# Nanobody design against crystal protein ET79 from Bacteroidota

Target sequence: MARSVKMTVNNNTGKVLKLRPQEPVHGKFTSGPPATIEASGSWTCTTRTGGSYGPEGTVTYETDGGNTTVEFYYNHPVGSGASSYRVSANPSDSMGYEIKGSFKGHDQNITFELYPIS

Starting nanobody, numbered sequentially rather than by an antibody scheme: QVQLVESGGGLVQAGGSLRLSCAASGRTFSINLMGWFRQAPGKERESVAAIFVSRGRTHYADSVKGRFTISRDNSKNTVYLQMNSLKPEDTAVYYCAANSDGSVRSPERYDYWGQGTQVTVSS

The two are predicted to dock like this:
Amino acid sequence: MARSVKMTVNNNTGKVLKLRPQEPVHGKFTSGPPATIEASGSWTCTTRTGGSYGPEGTVTYETDGGNTTVEFYYNHPVGSGASSYRVSANPSDSMGYEIKGSFKGHDQNITFELYPIS
Amino acid sequence: QVQLVESGGGLVQAGGSLRLSCAASGRTFSINLMGWFRQAPGKERESVAAIFVSRGRTHYADSVKGRFTISRDNSKNTVYLQMNSLKPEDTAVYYCAANSDGSVRSPERYDYWGQGTQVTVSS
């Protein structure tokens, strides 16, 4: 029934990421996104008490004076639905990324690794 | 939707060169990056090189840096992999791949794959 997702960003881009504040679409932050990410930062979203939806939302950071954004989408539904995660950079070639984790169970730990592109 | 067709594989002696081509056709407007993976017998498929469609930025596996060059012909939706100073450990099936996001190294994130072309490097 209850679902949680802890999300960790490992930032190897050499740039400081600054948060654009957002609330989850579903669920609540039990540990909110940090205002800045230099090397690493994390947040956790969980099912609201009595809620019918698992954690879902988007956390967006910016860098390069606001000219570059990176958006982290997460969806960990209740029931039998598969979890899904995405990273979207704008411009799309501003950084590389990988998404790691077991993607299994009610309490998931997901790592977004960011790195420079030459 | 999108079809990828590789060509240019073959047998070559160590120290030699090959050039692989990958032609993309269909609904290519959503592709963000194209790249090459390889898989040797008994090994997992690994990223070799990738090129972003927008500005042509590239990424290479450490094992091929300085020897392989990825490039793109925008007018033909074709990506090339120039492979120089080939070594026997470069022997593998090489796959062209494309995706609509920015994940370079994870094969499960790539939406489109070619059939593969064999590269064999003899000692």
């Amino acid at each position: 029934m209850a679902r949680s997702v802890k999300m960790t960003v490992n930032n190897n881009t050499g740039k400081v990421l600054k948060l654009r504040p957002q609330e989850p679409v579903h669920g609540k932050f039990t540990s909110g996104p940090p205002a800045t990410i230099e090397a690493s930062g994390s947040w956790t979203c969980t099912t609201r008490t009595g809620g019918s939806y698992g954690p879902e939302g988007t956390v967006t950071y910016e860098t390069d004076g606001g000219n570059t954004t990176v958006e982290f989408y997460y969806n960990h539904p209740v029931g039998s639905g598969a979890s899904s995660y995405r990273v979207s950079a704008n411009p799309s070639d501003s950084m590389g990324y990988e998404i790691k984790g077991s993607f299994k169970g009610h309490d998931q730990n997901i790592t977004f690794e960011l790195y420079p592109i030459s | 939707q999108v079809q990828l067709v590789e060509s240019g594989g073959g047998l070559v002696q160590a120290g030699g060169s090959l050039r692989l081509s990958c032609a993309a056709s269909g609904r290519t407007f959503s592709i963000n990056l194209m790249g090459w993976f390889r898989q040797a017998p008994g090994k997992e498929r690994e990223s070799v090189a990738a090129i972003f469609v927008s500005r042509g930025r590239t990424h290479y596996a450490d094992s091929v840096k300085g020897r392989f060059t990825i490039s793109r012909d925008n007018s033909k939706n074709t990506v090339y992999l120039q492979m120089n100073s080939l070594k026997p450990e470069d022997t593998a099936v090489y796959y062209c791949a494309a995706n609509s996001d920015g994940s370079v190294r994870s094969p499960e994130r790539y939406d489109y794959w070619g059939q593969g072309t064999q590269v064999t490097v003899s000692s």

All structures and effects on binding described here are computed, not measured.

## Trial 1: S103Y

Binder Ser103, in CDR3, lies against target Tyr97 and hydrogen-bonds to Glu98. The predicted consequence of S103Y is much stronger binding, and the variant becomes the reference, the best design so far.

The tyrosine rests on target Tyr97 and Ile99 and hydrogen-bonds to the Val87 backbone, while binder Gly102 gains a backbone bond with Tyr97. The ring likely covers strand surface that serine is too short to reach.

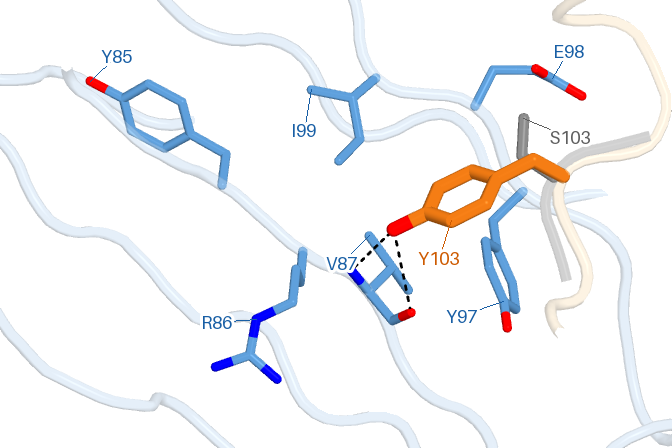
S103Y near target Val87, Tyr97 and Ile99, with the old side chain gray, the new one orange and target residues blue. The close-ups each come from a single predicted structure, whose polar contacts are dashed; only those that persist from model to model count as bonds in the text.

## Trial 2: R109I

Arg109, in CDR3, only grazes target Tyr85 and Ile99. The R109I variant's predicted affinity is far lower than the reference's, and the swap is dropped.

No reliable pose emerges. Such slight contacts do not explain the loss; the arginine may support the loop's shape.

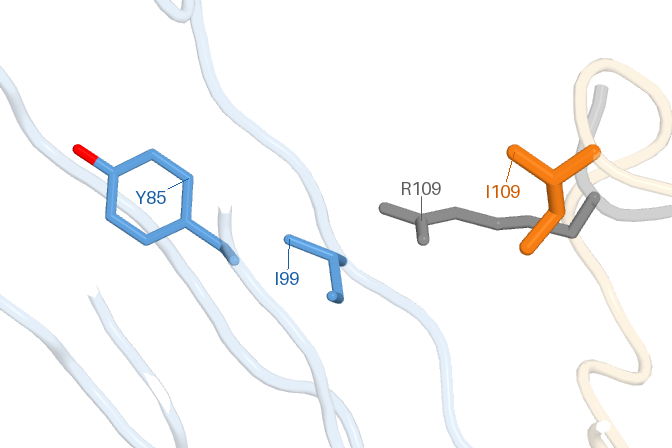
R109I, overlaid on the reference pose, near target Tyr85 and Ile99.

## Trial 3: G102M and V104L

In CDR3, Gly102 hydrogen-bonds through its backbone to target Tyr97. Val104 leans on target Tyr115 and makes backbone bonds to it and Glu98. With both swaps, the binder is expected to hold much more loosely, so neither is kept.

The complex cannot be placed with confidence. The added bulk may crowd the loop in this setting, though either swap could be responsible.

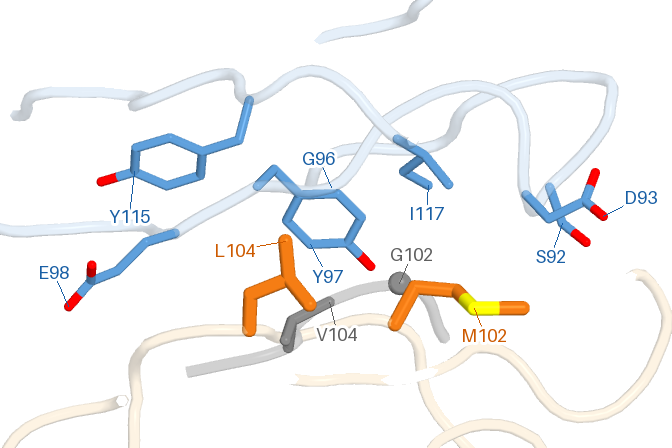
G102M and V104L near target Tyr97, Glu98 and Tyr115.

## Trial 4: V104G

This trial removes the Val104 side chain that lies against target Tyr115. The computed verdict is greatly weakened binding, and valine stays.

Glycine only brushes target Tyr97, Glu98 and Tyr115. Binder Tyr103 and Arg109 find new contacts around target Gly96 and Tyr97, but CDR2 loses its bond to Asp93 and contacts with Ser118. A hydrophobic side chain at 104 appears to help seat both loops.

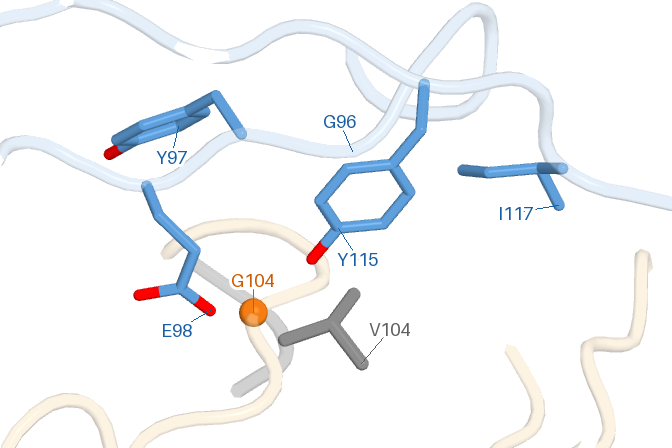
V104G near target Tyr97, Glu98 and Tyr115.

## Trial 5: T58A, G102M and Y103S

Thr58, in CDR2, pairs backbone to backbone with target Ser118. Binder Gly102 bonds to target Tyr97, and Tyr103 touches Val87, Tyr97 and Ile99. The combination is predicted to impair binding severely and is set aside.

It yields no dependable pose. Undoing the gain from trial 1 is a plausible cause, but the other swaps may contribute.

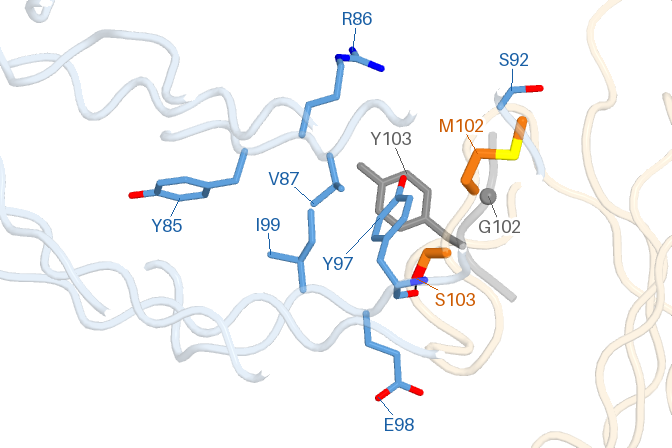
G102M and Y103S near target Val87, Tyr97 and Ile99.

## Trial 6: R57G

Arg57, in CDR2, hydrogen-bonds to the backbone of target Asp93 and lies along Ile117 and Ser118. Applied to this binder, R57G is predicted to be beneficial, and it enters the reference.

Glycine makes only faint contact with target Ile117 and Ser118. Binder Phe52 gains target Met95, while binder Ser106 loses a bond to Glu98. Removing the long side chain may let CDR2 settle better against the end of the target chain.

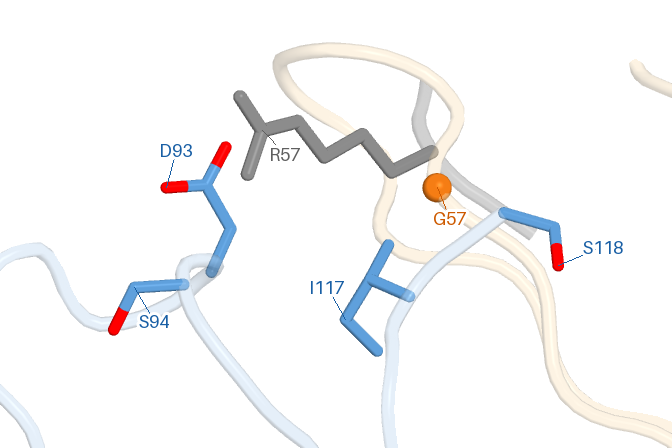
R57G near target Asp93, Ile117 and Ser118.

## Trial 7: T58Q

Binder Thr58 meets target Ser118 through a backbone hydrogen bond. The modelled consequence of T58Q is essentially preserved binding, and the reference keeps threonine.

Glutamine makes the same bond, which suggests that the side chain matters little here.

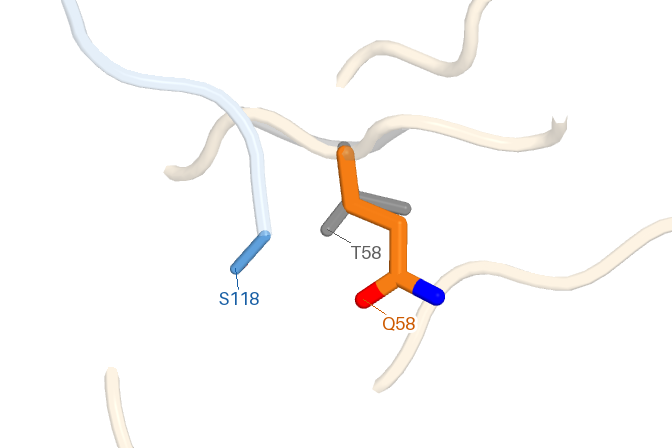
T58Q beside target Ser118.

## Trial 8: G102M, V104L and R105W

In the current reference, binder Gly102 and Val104 both pair with the backbone of target Tyr97, and Val104 touches Gly96 and Tyr115. Binder Arg105 lies on target Glu98 and Tyr115, hydrogen-bonding to the latter. The variant's predicted affinity is higher, and all three swaps carry forward.

The backbone pairing survives. Met102 adds packing on target Asp93, Met95 and Tyr97, and Leu104 on Tyr97. Trp105 keeps the arginine's contacts and makes a backbone bond to Glu98. Elsewhere, binder Phe52 trades target Asp93 for Gly96, Arg55 reaches Ile117 and Ser118, and Asn32 lets go of Ser92.

Broader nonpolar coverage is a likely reason. G102M and V104L fare poorly in trial 3, so their effect seems to depend on R105W, R57G or both.

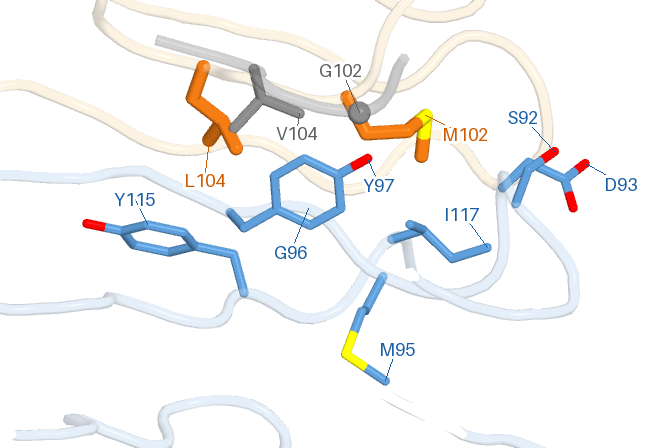
G102M and V104L near target Asp93, Met95, Gly96, Tyr97 and Tyr115.

## Trial 9: R55I

Arg55, in CDR2, now rests on target Ile117 and Ser118. With R55I in place, the binder is expected to bind far more loosely, so arginine remains.

The variant has no well-defined pose. Short, branched isoleucine may lack the reach or positive charge that suits the target's chain end.

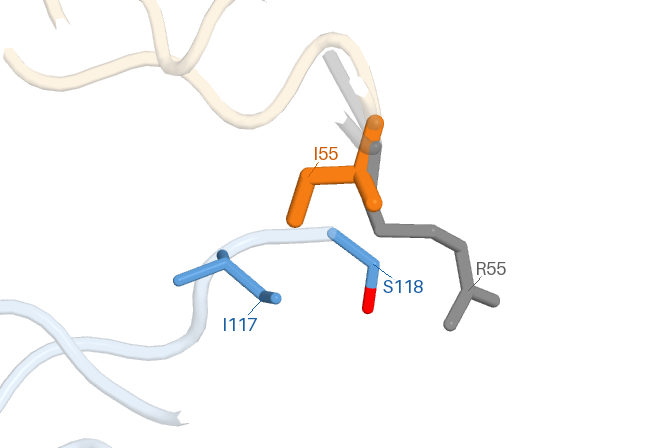
R55I, overlaid on the reference pose, near target Ile117 and Ser118.

## Trial 10: R55K and Y103F

Binder Arg55 contacts target Ile117 and Ser118, while Tyr103 covers Tyr97, Glu98 and Ile99 and bonds to the Val87 backbone. Computed binding is about unchanged, and the reference stands.

Lysine keeps the arginine's contacts. Phenylalanine keeps the ring's packing and touches Val87 without the hydrogen bond. Unless the swaps offset each other, a long cation suffices at 55, and the ring matters more than the hydroxyl at 103.

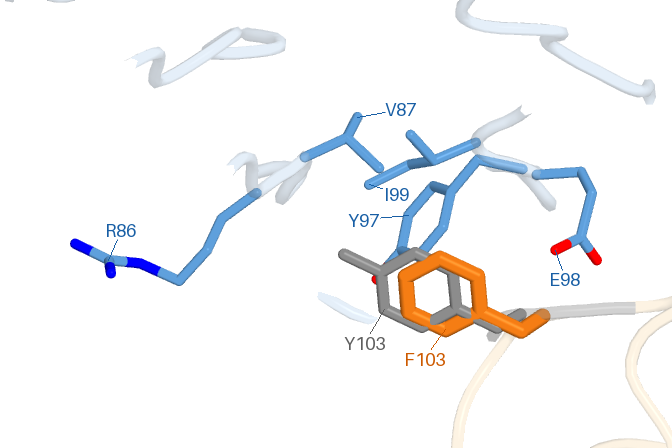
Y103F near target Val87, Tyr97, Glu98 and Ile99.

## Trial 11: F52K and R55E

In CDR2, Phe52 sits on target Gly96 and Ile117, and Arg55 on Ile117 and Ser118. The pair of swaps is predicted to impair binding greatly and is discarded.

No convincing complex forms. Lysine puts a charge on a nonpolar patch, and glutamate reverses the charge at 55; either could account for the loss.

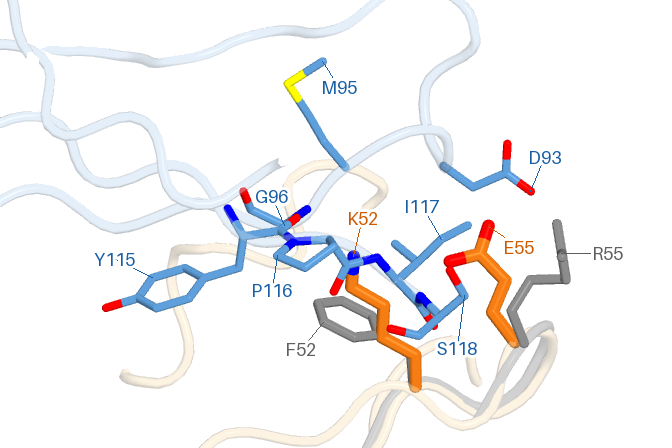
F52K and R55E, overlaid on the reference pose, near target Gly96, Ile117 and Ser118.

## Trial 12: G57Y and L104W

Binder Gly57 now shares a backbone bond with target Ile117. Leu104 fits against target Gly96, Tyr97 and Tyr115 and pairs with the Tyr97 backbone. Applied together, the swaps are predicted to be highly detrimental, and neither is retained.

The pose is uncertain. Both add large rings where the backbones approach closely, so crowding at either site is plausible.

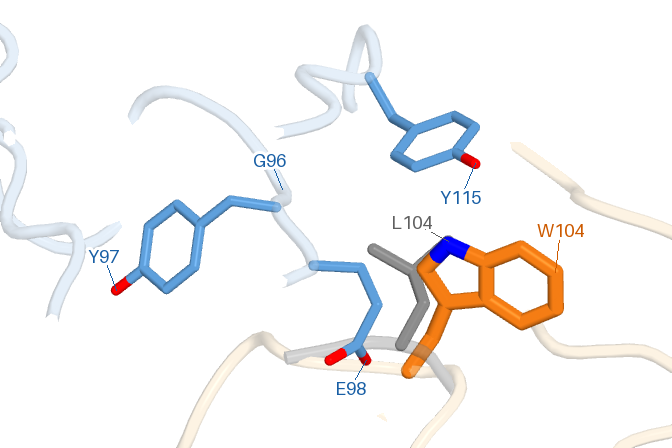
L104W, overlaid on the reference pose, near target Gly96, Tyr97 and Tyr115.

## Trial 13: G57R

This swap restores the original arginine where binder Gly57 bonds to the target Ile117 backbone. The predicted consequence is much weaker binding, so glycine stays.

Arginine touches target Pro116, Ile117 and Ser118 and bonds to the Ser118 backbone, but the Ile117 pairing disappears. Binder Leu104 loses its packing on target Gly96 and Tyr97, and Tyr103 moves its hydrogen bond from Val87 to Ile99. The extra local contacts seem to come at the cost of CDR3's fit, consistent with trial 6.

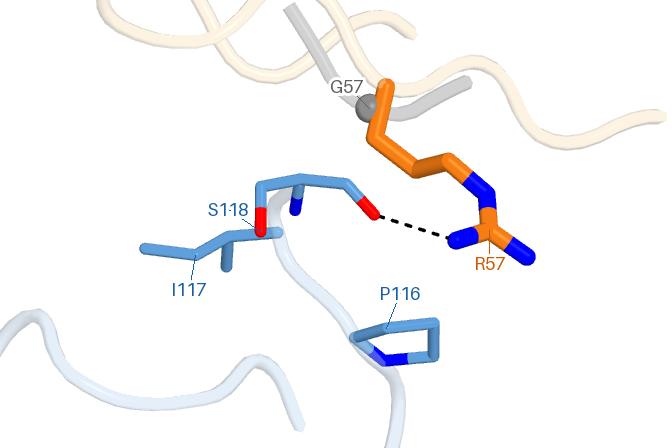
G57R near target Pro116, Ile117 and Ser118.

## Trial 14: S100K and D101G

In CDR3, Ser100 has no persistent target contact, and Asp101 hydrogen-bonds to target Tyr97. The variant's computed affinity is higher than the reference's, and both swaps are adopted.

Neither new residue touches the target consistently, so contacts do not explain the gain. Added loop flexibility or a more positive charge could contribute.

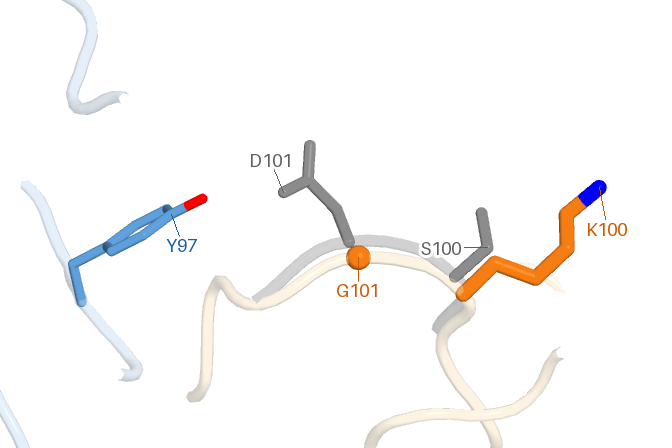
S100K and D101G near target Tyr97.

## Trial 15: R55N, Y103W and L104V

Binder Arg55 lies on target Ile117 and Ser118, and Tyr103 spans Val87 and Tyr97 to Ile99. Leu104 touches target Gly96, Tyr97 and Tyr115, with backbone bonds to Tyr97 and Glu98. With these swaps, the binder is expected to bind much less tightly, and the reference is unchanged.

No trustworthy pose results. The lost charge, larger ring and shorter aliphatic side chain are all possible causes.

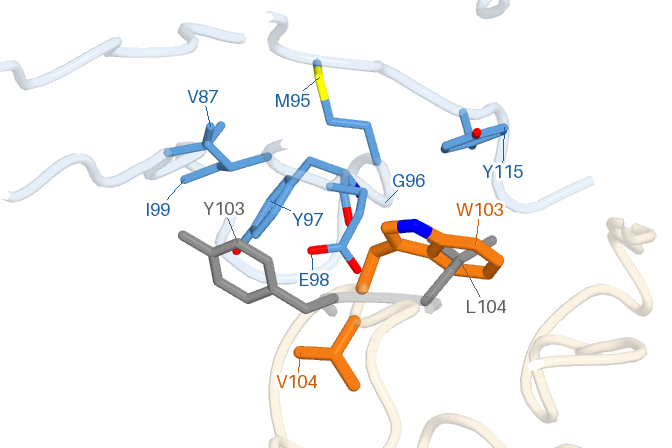
Y103W and L104V, overlaid on the reference pose, near target Val87, Tyr97, Ile99 and Tyr115.

## Trial 16: F52L, L104F and S106Y

Binder Phe52 rests on target Gly96 and Ile117, and Leu104 on Gly96, Tyr97 and Tyr115. Ser106, in CDR3, bonds to target Glu98 through both backbone and side chain. Modelled binding is sharply weakened, and the swaps are left behind.

The binder cannot be positioned reliably. New rings at 104 and 106 may crowd the strand, or leucine may underfill position 52.

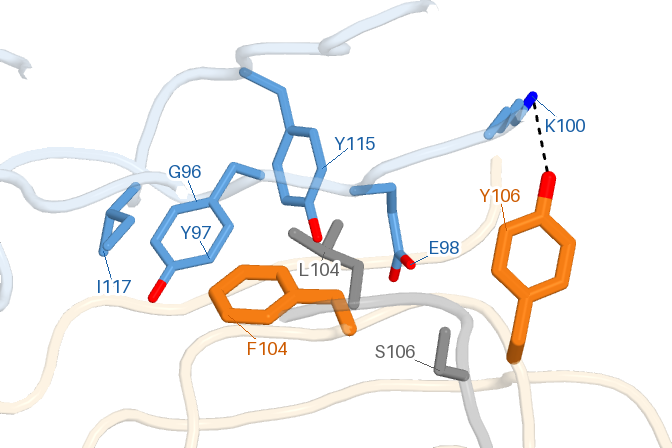
L104F and S106Y near target Gly96, Tyr97, Glu98 and Tyr115.

## Trial 17: G57L, M102G and L104N

Binder Gly57 pairs with the target Ile117 backbone. Met102 covers target Asp93, Gly96 and Tyr97, and Leu104 covers Gly96, Tyr97 and Tyr115. The set is predicted to impair binding heavily and is not kept.

Again the pose is unresolved. The swaps add bulk at 57 and strip nonpolar surface from CDR3, and their effects cannot be separated.

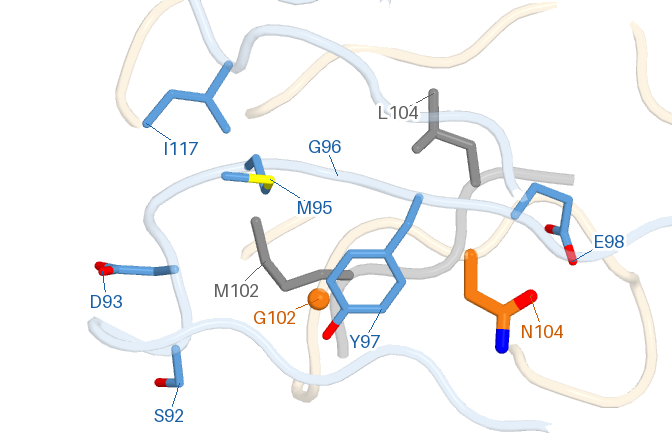
M102G and L104N, overlaid on the reference pose, near target Asp93, Gly96 and Tyr97.

## The resulting design

The best design overall comes from trial 14 and carries R57G, S100K, D101G, G102M, S103Y, V104L and R105W. It is predicted to bind far better than the starting nanobody, with a confidently modelled interface.

Final sequence: QVQLVESGGGLVQAGGSLRLSCAASGRTFSINLMGWFRQAPGKERESVAAIFVSRGGTHYADSVKGRFTISRDNSKNTVYLQMNSLKPEDTAVYYCAANKGMYLWSPERYDYWGQGTQVTVSS

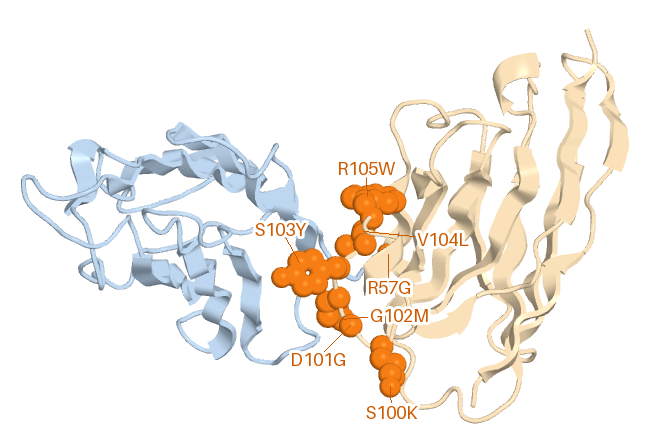
The whole final complex, with the target pale blue, the binder pale orange and side chains that differ from the start as orange spheres.

## What this target wants from a binder

The predictions favor a CDR3 whose residues 102 to 106 run along target Tyr97 and Glu98, making backbone hydrogen bonds. Position 103 wants an aromatic ring over Tyr97 and Ile99, either tyrosine or apparently phenylalanine. Position 104 suits a medium aliphatic side chain against Tyr115. Met102, Leu104 and Trp105 are favored as a set alongside Gly57, and Lys100 with Gly101 as a pair. Ser106 supplies bonds to Glu98.

In CDR2, the predictions favor glycine at 57 against the target Ile117 backbone and a long, positively charged side chain at 55. Binder Phe52 covers target Gly96 and Ile117, and His59 holds Tyr115 and Pro116, though neither is tested alone. Position 58 tolerates glutamine.

The clearest things to avoid are arginine at 57, glycine at 104, and isoleucine at 55 or 109, even though 109 makes little contact. Larger rings at 103, aromatics at 104 or 106, and replacements for Phe52 also accompany large predicted losses, but only in combination with other swaps.